Researcher: The target is a DNA-binding protein from the Parcubacteria group, possibly a single domain of it.

Target sequence: MAEINNVAAVLATKTVKGGGRTYFFDLRESKKGNKYVQVTESRRGQDGQNIRNTLFLFPDHAQEFQSALNEIIEQV

Starting minibinder: SKNKFSPEDYEEVATLQLAALEEQFNNIIRESKKANGKDDPEIRAQTEFFSSQINLTISALEKRIKKMKGGDEALKKLLKKFKELQERLRKRQ

Computed backbone of the complex, before any changes:
């Protein structure tokens, strides 16, 4: 069965723009109804193509990720 | 919590991660070819990020497969694909 494209449900999104990049923070729902976070960095390549870096934050680790990011940001 | 991830959820998200990393790897190759051997800090940073993501994903999948004590065929198949991608990245040097 071709199940891959069934995870397109986006419940919420926040967008941050800056420095020639756009960051998307998407709350997504799995086929079984469980939530996870997708973070996408989007930029333009030299040929004008859209270049994306994507990572997925599982519920168990999303808050740890948030805490680690906040700690590092405090040093900026 | 209602957000517990099942083995099927891990398979679903790992499949998406593999597709995203394959796309990103192809973009790195394309941009590296255009740079024609010149050092590009952005390409280097993207390569280091992808290497780290592949390594961490492999480690997480191995840990999960071991914990499940079974033939989770889908996760093992995905692990093989991540290891193949890791090897392709290593060959770039």
């Amino acid at each position: 069965m071709a199940e891959i494209n069934n995870v397109a449900a986006v419940l919420a999104t926040k967008t941050v723009k800056g420095g020639g990049r756009t960051y998307f923070f998407d709350l997504r729902e799995s086929k079984k109804g469980n939530k996870y976070v997708q973070v996408t960095e989007s930029r333009r390549g030299q040929d004008g193509q859209n270049i994306r870096n994507t990572l997925f934050l599982f519920p168990d680790h999303a808050q740890e990720f948030q805490s680690a990011l906040n700690e590092i940001i405090e040093q900026v | 919590s209602k957000n517990k991830f099942s083995p099927e959820d891990y398979e679903e998200v790992a499949t998406l991660q593999l597709a995203a990393l394959e796309e990103q790897f192809n973009n790195i190759i394309r941009e590296s070819k255009k740079a024609n051997g010149k050092d590009d800090p952005e390409i280097r940073a993207q390569t280091e990020f992808f290497s780290s993501q592949i390594n961490l994903t492999i480690s997480a999948l191995e840990k999960r497969i071991k914990k499940m004590k079974g033939g989770d065929e889908a996760l093992k198949k995905l692990l093989k694909k991540f290891k193949e991608l890791q090897e392709r990245l290593r060959k770039r040097q």

Modeller: All structures and binding outcomes here are computational predictions, and none has been measured.

Researcher: What does p.Val13Thr do in the binder's first helix?

Modeller: It gives a poorer predicted binder, so the starting design remains the reference. Val13 rests against the target's Tyr36, Phe56 and Phe58, whereas the threonine variant has no reliable pose. Threonine is similar in shape, but its hydroxyl probably suits this aromatic patch less than a methyl does.

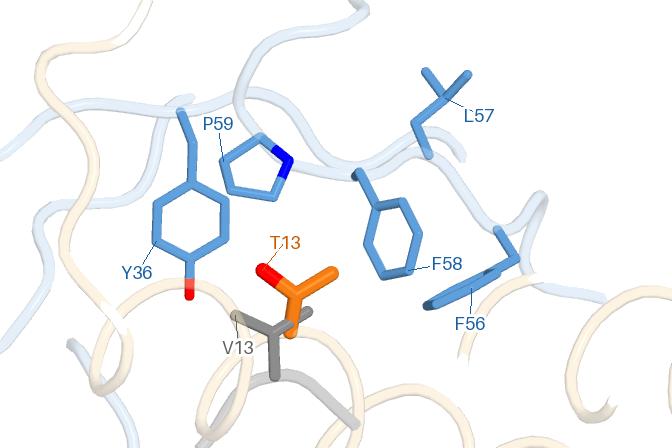
The binder's p.Val13Thr edit near target Tyr36, Phe56 and Phe58, with the old side chain gray, the new one orange and target residues blue. In every panel, a dashed line is a polar contact in that particular model; a bond that most other predictions lack is treated as absent in the text.

Researcher: And p.Gln53Ile, in the second helix?

Modeller: The modelled interface improves, and this becomes the reference. Glutamine only grazes the target's Leu55, while isoleucine packs against it, though the binder's Phe49 loses that contact. A hydrophobic partner seems to suit this leucine.

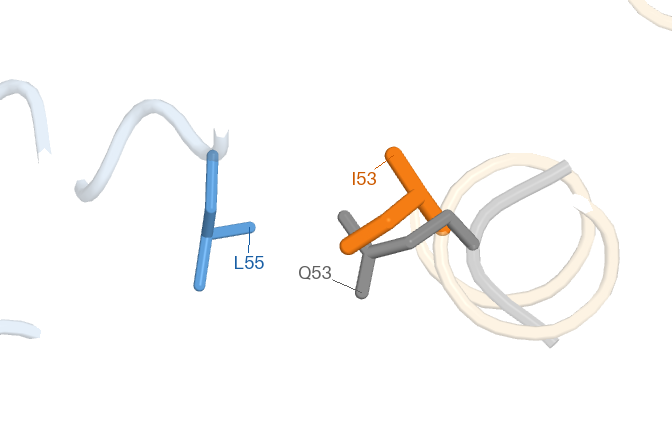
The p.Gln53Ile edit beside target Leu55.

Researcher: What about p.Ala14Phe, in the first helix?

Modeller: Predicted binding is about the same, so the edit is left out. Alanine has no stable contact, while phenylalanine reaches the target's Phe58, and binder Gln24 gains a hydrogen bond to the backbone of target Thr54. The contacts don't explain why this brings no benefit.

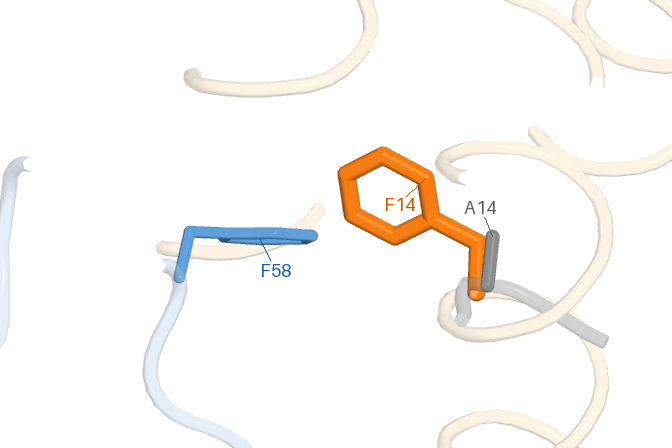
The p.Ala14Phe edit beside target Phe58.

Researcher: Suppose p.Val13Glu and p.Glu23Asp come together in that helix?

Modeller: The modelled interface deteriorates sharply, and both are dropped. No trustworthy pose remains. Glu13 would put a charge against the target's aromatic patch, and the shorter Asp23 may miss the salt bridge to target Arg52. The first explanation fits the threonine result, but neither edit is isolated.

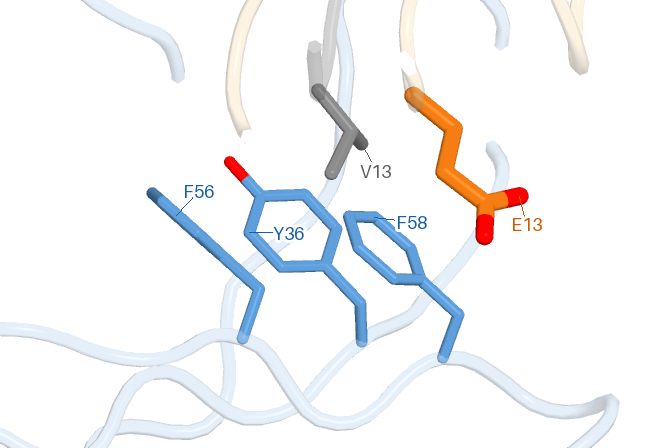
The p.Val13Glu edit near target Tyr36, Phe56 and Phe58.

Researcher: How does p.Leu56Phe fare in the second helix?

Modeller: It is a better predicted binder and takes over as the reference. Leucine makes no lasting contact, but the larger ring reaches the target's Leu55, Leu57 and His61, plausibly filling unused space. Binder Tyr10 and Gln24 also gain hydrogen bonds, to target Asp60 and the Thr54 backbone respectively.

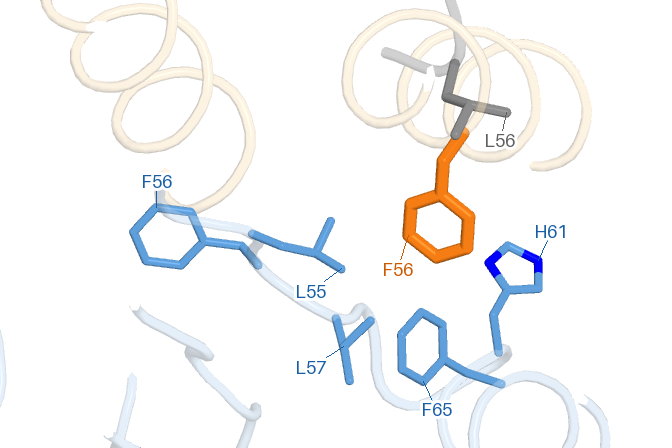
The p.Leu56Phe edit near target Leu55, Leu57 and His61.

Researcher: What happens with p.Phe5Leu, in the binder's opening loop?

Modeller: The modelled interface deteriorates, so Phe5 stays. Its ring spans the target's Asn34, Tyr36, Phe58 and Pro59, and leucine retains only Pro59. Hydrophobicity alone seems insufficient without the ring's breadth.

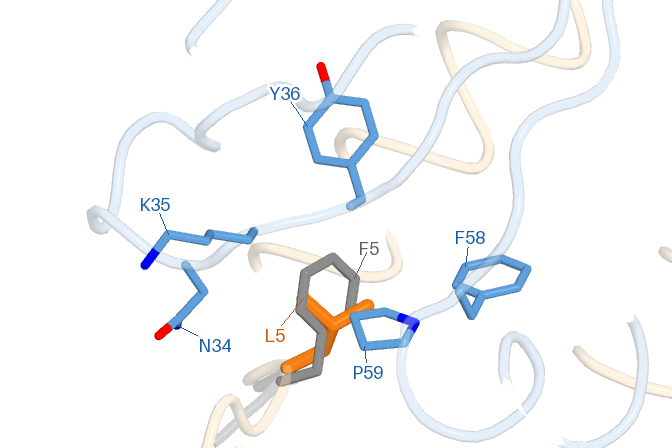
The p.Phe5Leu edit near target Asn34, Tyr36, Phe58 and Pro59.

Researcher: And p.Glu8Tyr, early in the first helix?

Modeller: That is a much poorer predicted binder, and it is discarded. Tyrosine lies against the target's Lys32 but cannot replace glutamate's salt bridge to it. The binder's opening loop also loses contacts with target Asn34 and Tyr36. Despite gains at binder Tyr10 and Ala14, the charge pair may be needed to seat this end.

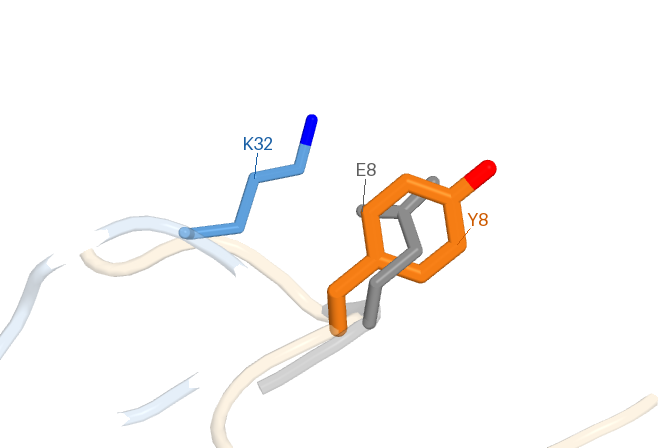
The p.Glu8Tyr edit beside target Lys32.

Researcher: Further along that helix, what does p.Ala20Tyr do?

Modeller: The modelled interface deteriorates, and the reference stands. Alanine just brushes the target's Thr54 and Phe56, while tyrosine hydrogen bonds to Asn53 and the backbone of Arg52 and Thr54. However, binder Gln24 loses its hold on target Asn53 and Thr54, and binder Asn27 leaves target Ile51. The bulky ring probably gains contacts at its neighbours' expense.

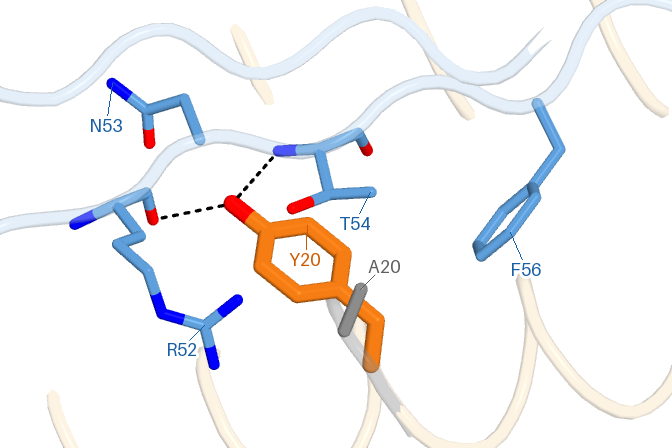
The p.Ala20Tyr edit near target Arg52, Asn53 and Thr54.

Researcher: What about p.Leu16Ile, also in the first helix?

Modeller: It makes a far poorer predicted binder, so Leu16 stays. Leucine touches the target's Val7 and Phe56, and isoleucine keeps only Phe56. Branching nearer the backbone may hinder the fit, though one lost contact hardly explains so large a drop.

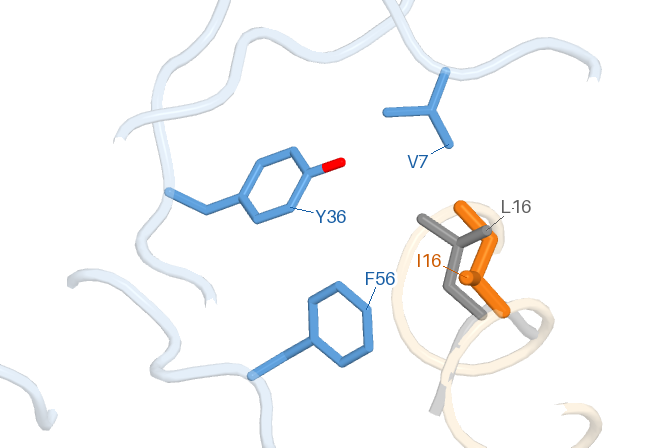
The p.Leu16Ile edit near target Val7, Tyr36 and Phe56.

Researcher: Take p.Glu8Gln, p.Glu12Asn and p.Leu16Ile in the first helix, with p.Ala60Arg in the second.

Modeller: The modelled interface deteriorates greatly, and none is kept. The pose becomes uncertain. In the reference, Glu8 pairs with target Lys32, Glu12 bonds to the backbone of target Lys31, and Ala60 nestles against target Phe58 and His61. Lost charge, shorter reach and added bulk could each matter, but p.Leu16Ile is already damaging alone.

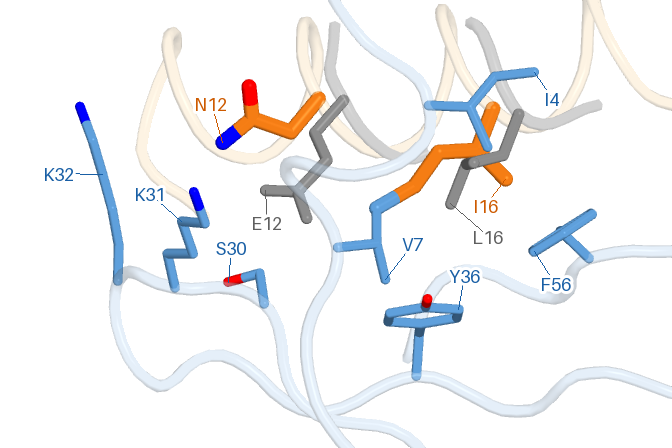
The p.Leu16Ile and p.Glu12Asn edits near target Val7, Ser30, Lys31 and Phe56.

Researcher: How about p.Asn27Leu in the first helix, plus p.Glu42Asp, p.Ile53Asn and p.Thr57Trp in the second?

Modeller: This is a much poorer predicted binder, leaving the reference unchanged. Leu27 keeps the contact with target Ile51, and Trp57 packs on target Phe58, which threonine scarcely reaches. But Asp42 lacks glutamate's salt bridges to target Arg21 and Arg43, and Asn53 trades packing on target Leu55 for a bond to the Thr54 backbone. Binder Glu8 loses its salt bridge too. No single edit can be blamed.

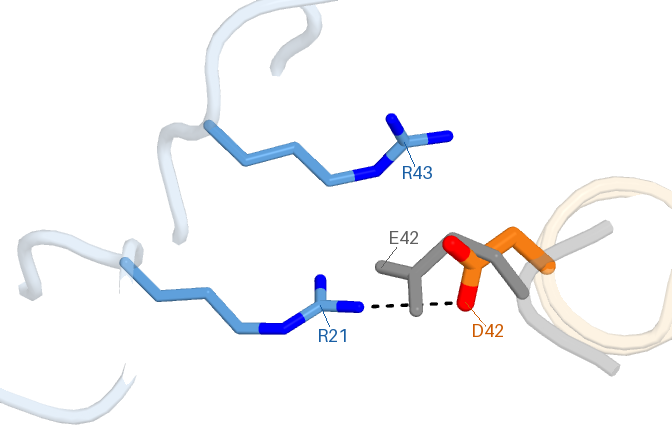
The p.Glu42Asp edit near target Arg21 and Arg43.

Researcher: And p.Glu8Trp, p.Glu31Gln, p.Glu42Leu and p.Ala60Gly, across both helices?

Modeller: The modelled interface deteriorates severely, with no dependable pose, and the set is dropped. The edits remove the charges that pair Glu8 with target Lys32 and Glu42 with target Arg21 and Arg43. They also alter Glu31, which bonds to target Gln46 and Gln49, while glycine may loosen the second helix. Their shares cannot be separated.

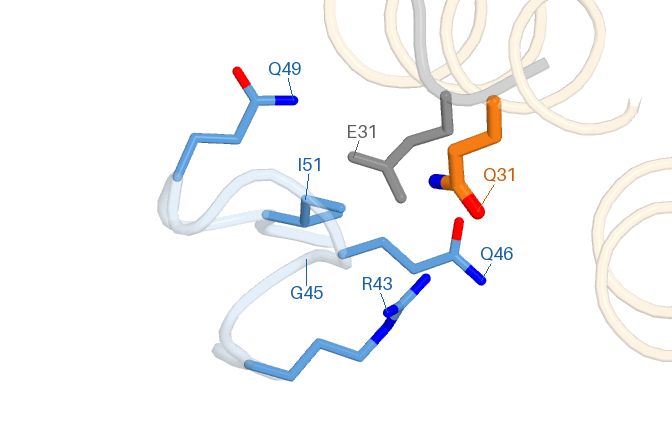
The p.Glu31Gln edit near target Gly45, Gln46 and Gln49.

Researcher: What do p.Lys2Asn in the opening loop and p.Glu31Leu in the first helix do?

Modeller: Together they give a better predicted binder, the new reference. Position 2 has no regular contact either way. Leu31 gives up hydrogen bonds to target Gln46 and Gln49 and packs on Ile51. Binder Arg30 now pairs with target Asp47 in place of binder Lys34, while binder Glu42 gains bonds to target Gln46 and loses its bridge to Arg21. That rearrangement may be what helps, though neither edit appears alone.

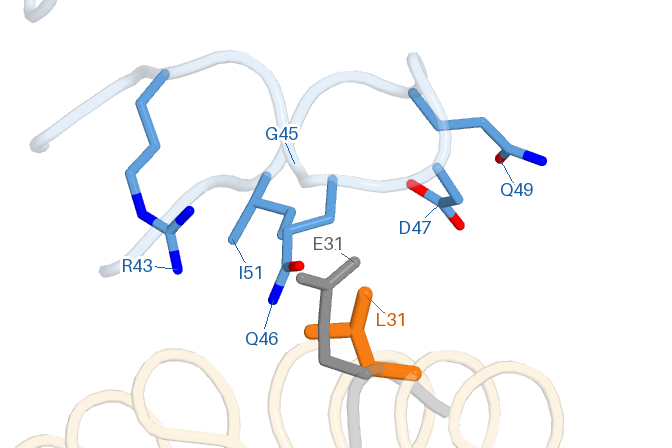
The p.Glu31Leu edit near target Gln46, Gln49 and Ile51.

Researcher: And p.Lys4Asn, in the opening loop?

Modeller: Predicted binding is essentially unchanged, so Lys4 stays. Lysine only skims the target's Asn34, and asparagine forms a backbone hydrogen bond to it, which needs no particular side chain.

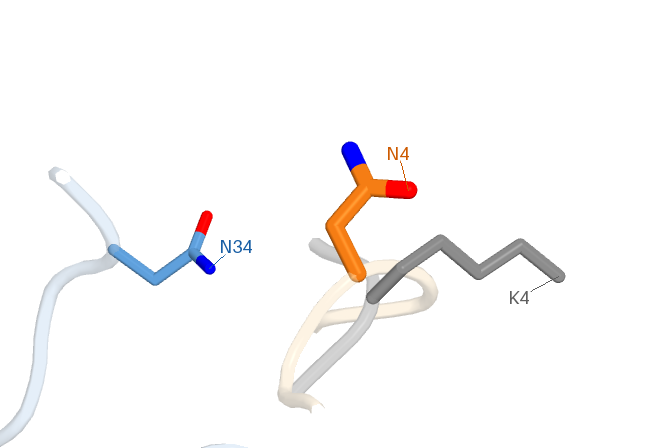
The p.Lys4Asn edit beside target Asn34.

Researcher: What about p.Glu12Gln, p.Leu16Asp, p.Glu23Asp and p.Arg30Glu, all in the first helix?

Modeller: The modelled interface deteriorates markedly, and all are rejected. The binder shifts position. Gln12 lacks the bond to target Lys31, and Asp23 and Glu30 lose the salt bridges to target Arg52 and Asp47. Asp16 bonds to target Tyr36 but sets a charge against Val7 and Phe56. Shortened reach, charge reversal and charge burial are all plausible causes.

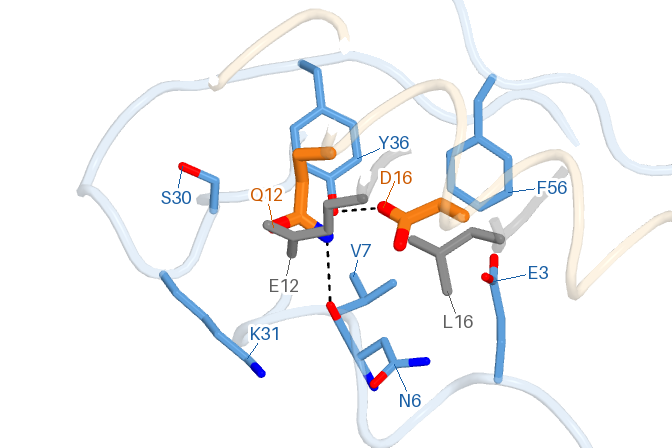
The p.Glu12Gln and p.Leu16Asp edits near target Val7, Lys31, Tyr36 and Phe56.

Researcher: Consider p.Ala14Phe and p.Lys33Ala in the first helix, with p.Glu42Asp and p.Phe49Thr in the second.

Modeller: The modelled interface improves, and all four enter the reference. Phe14 turns a glancing contact with target Phe58 into packing, though binder Ala60 loses that partner. Asp42 preserves the salt bridge to target Arg43 and the bond to the Gln46 backbone, so a shorter acid can serve here. Thr49 touches target Asn53 as phenylalanine does, and position 33 stays clear of the target. Credit is uncertain, since p.Ala14Phe alone is neutral on an earlier reference.

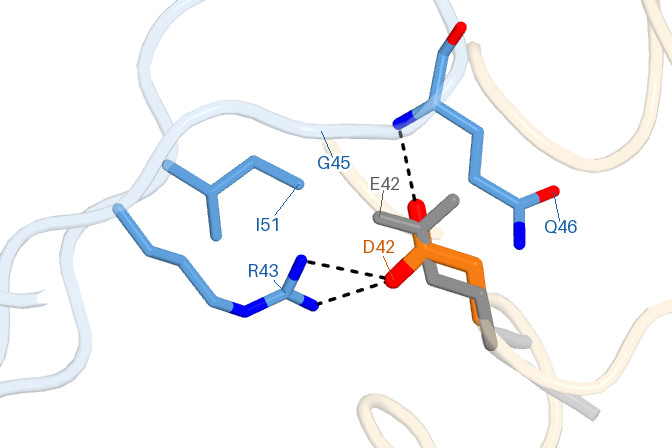
The p.Glu42Asp edit near target Arg43 and Gln46.

Researcher: What does p.Ser6Arg do in the opening loop?

Modeller: The predicted binding holds level, and the edit is not adopted. Serine hardly meets the target's Lys32 and arginine finds no steady partner, so little seems to be at stake.

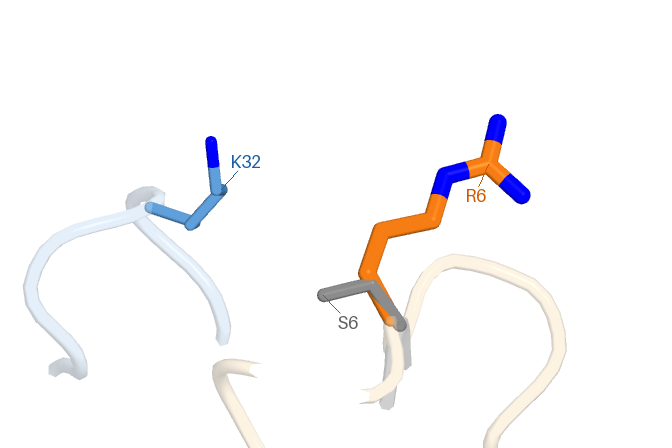
The p.Ser6Arg edit near target Lys32.

Researcher: And p.Lys4Asn on the present reference?

Modeller: It is neither a better nor a poorer predicted binder, so Lys4 remains. Both residues make the backbone hydrogen bond to target Asn34, again suggesting that the side chain matters little.

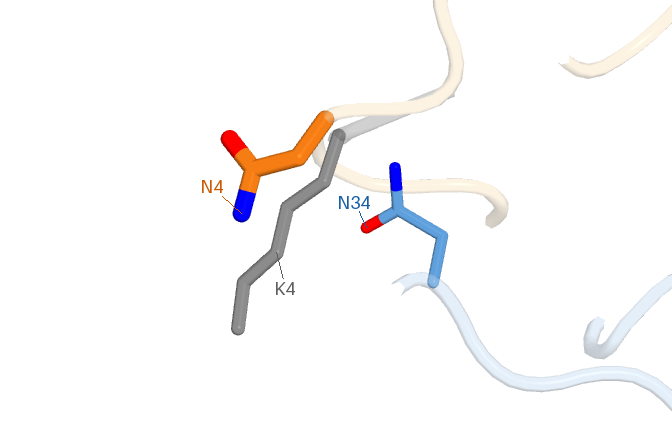
The p.Lys4Asn edit next to target Asn34.

Researcher: Which design comes out best overall?

Modeller: The current reference, a far better predicted binder than the start, with a confidently modelled interface. It carries p.Lys2Asn, p.Ala14Phe, p.Glu31Leu, p.Lys33Ala, p.Glu42Asp, p.Phe49Thr, p.Gln53Ile and p.Leu56Phe.

Final sequence: SNNKFSPEDYEEVFTLQLAALEEQFNNIIRLSAKANGKDDPDIRAQTETFSSIINFTISALEKRIKKMKGGDEALKKLLKKFKELQERLRKRQ

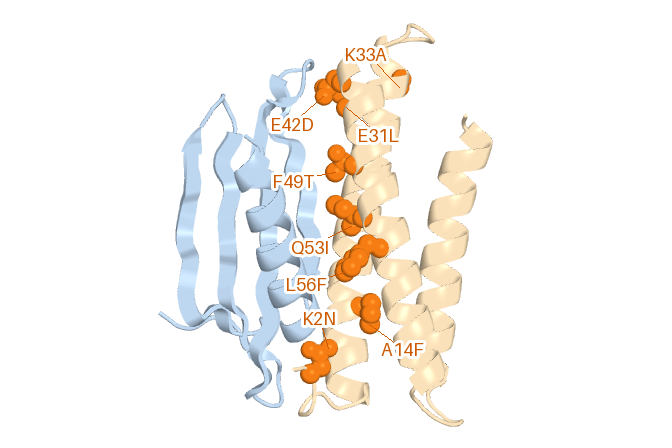
The final complex, with the target pale blue, the binder pale orange and side chains that differ from the start as orange spheres.

Researcher: What does this target want from a binder?

Modeller: The predictions favor close hydrophobic cover of the target's Tyr36, Phe56 and Phe58, using an aromatic ring at binder position 5, valine at 13 and leucine at 16. A ring at binder position 56 suits target Leu55, Leu57 and His61. Isoleucine at 53 also helps when introduced, although neither it nor Leu31 keeps a steady contact in the final model.

Around that core, the models favor acids at binder positions 8, 23 and 42, facing target Lys32, Arg52 and Arg43, and basic residues at 30 and 34, facing target Asp47. Of these, only position 8 is varied alone. Binder Asp9, Glu12, Gln17 and Gln24 supply hydrogen bonds, while positions 4 and 6 look tolerant. The predictions argue against polar groups at 13, a smaller side chain at 5, altered branching at 16, trading the charge at 8 for a ring, and bulk at 20 that displaces neighbouring contacts.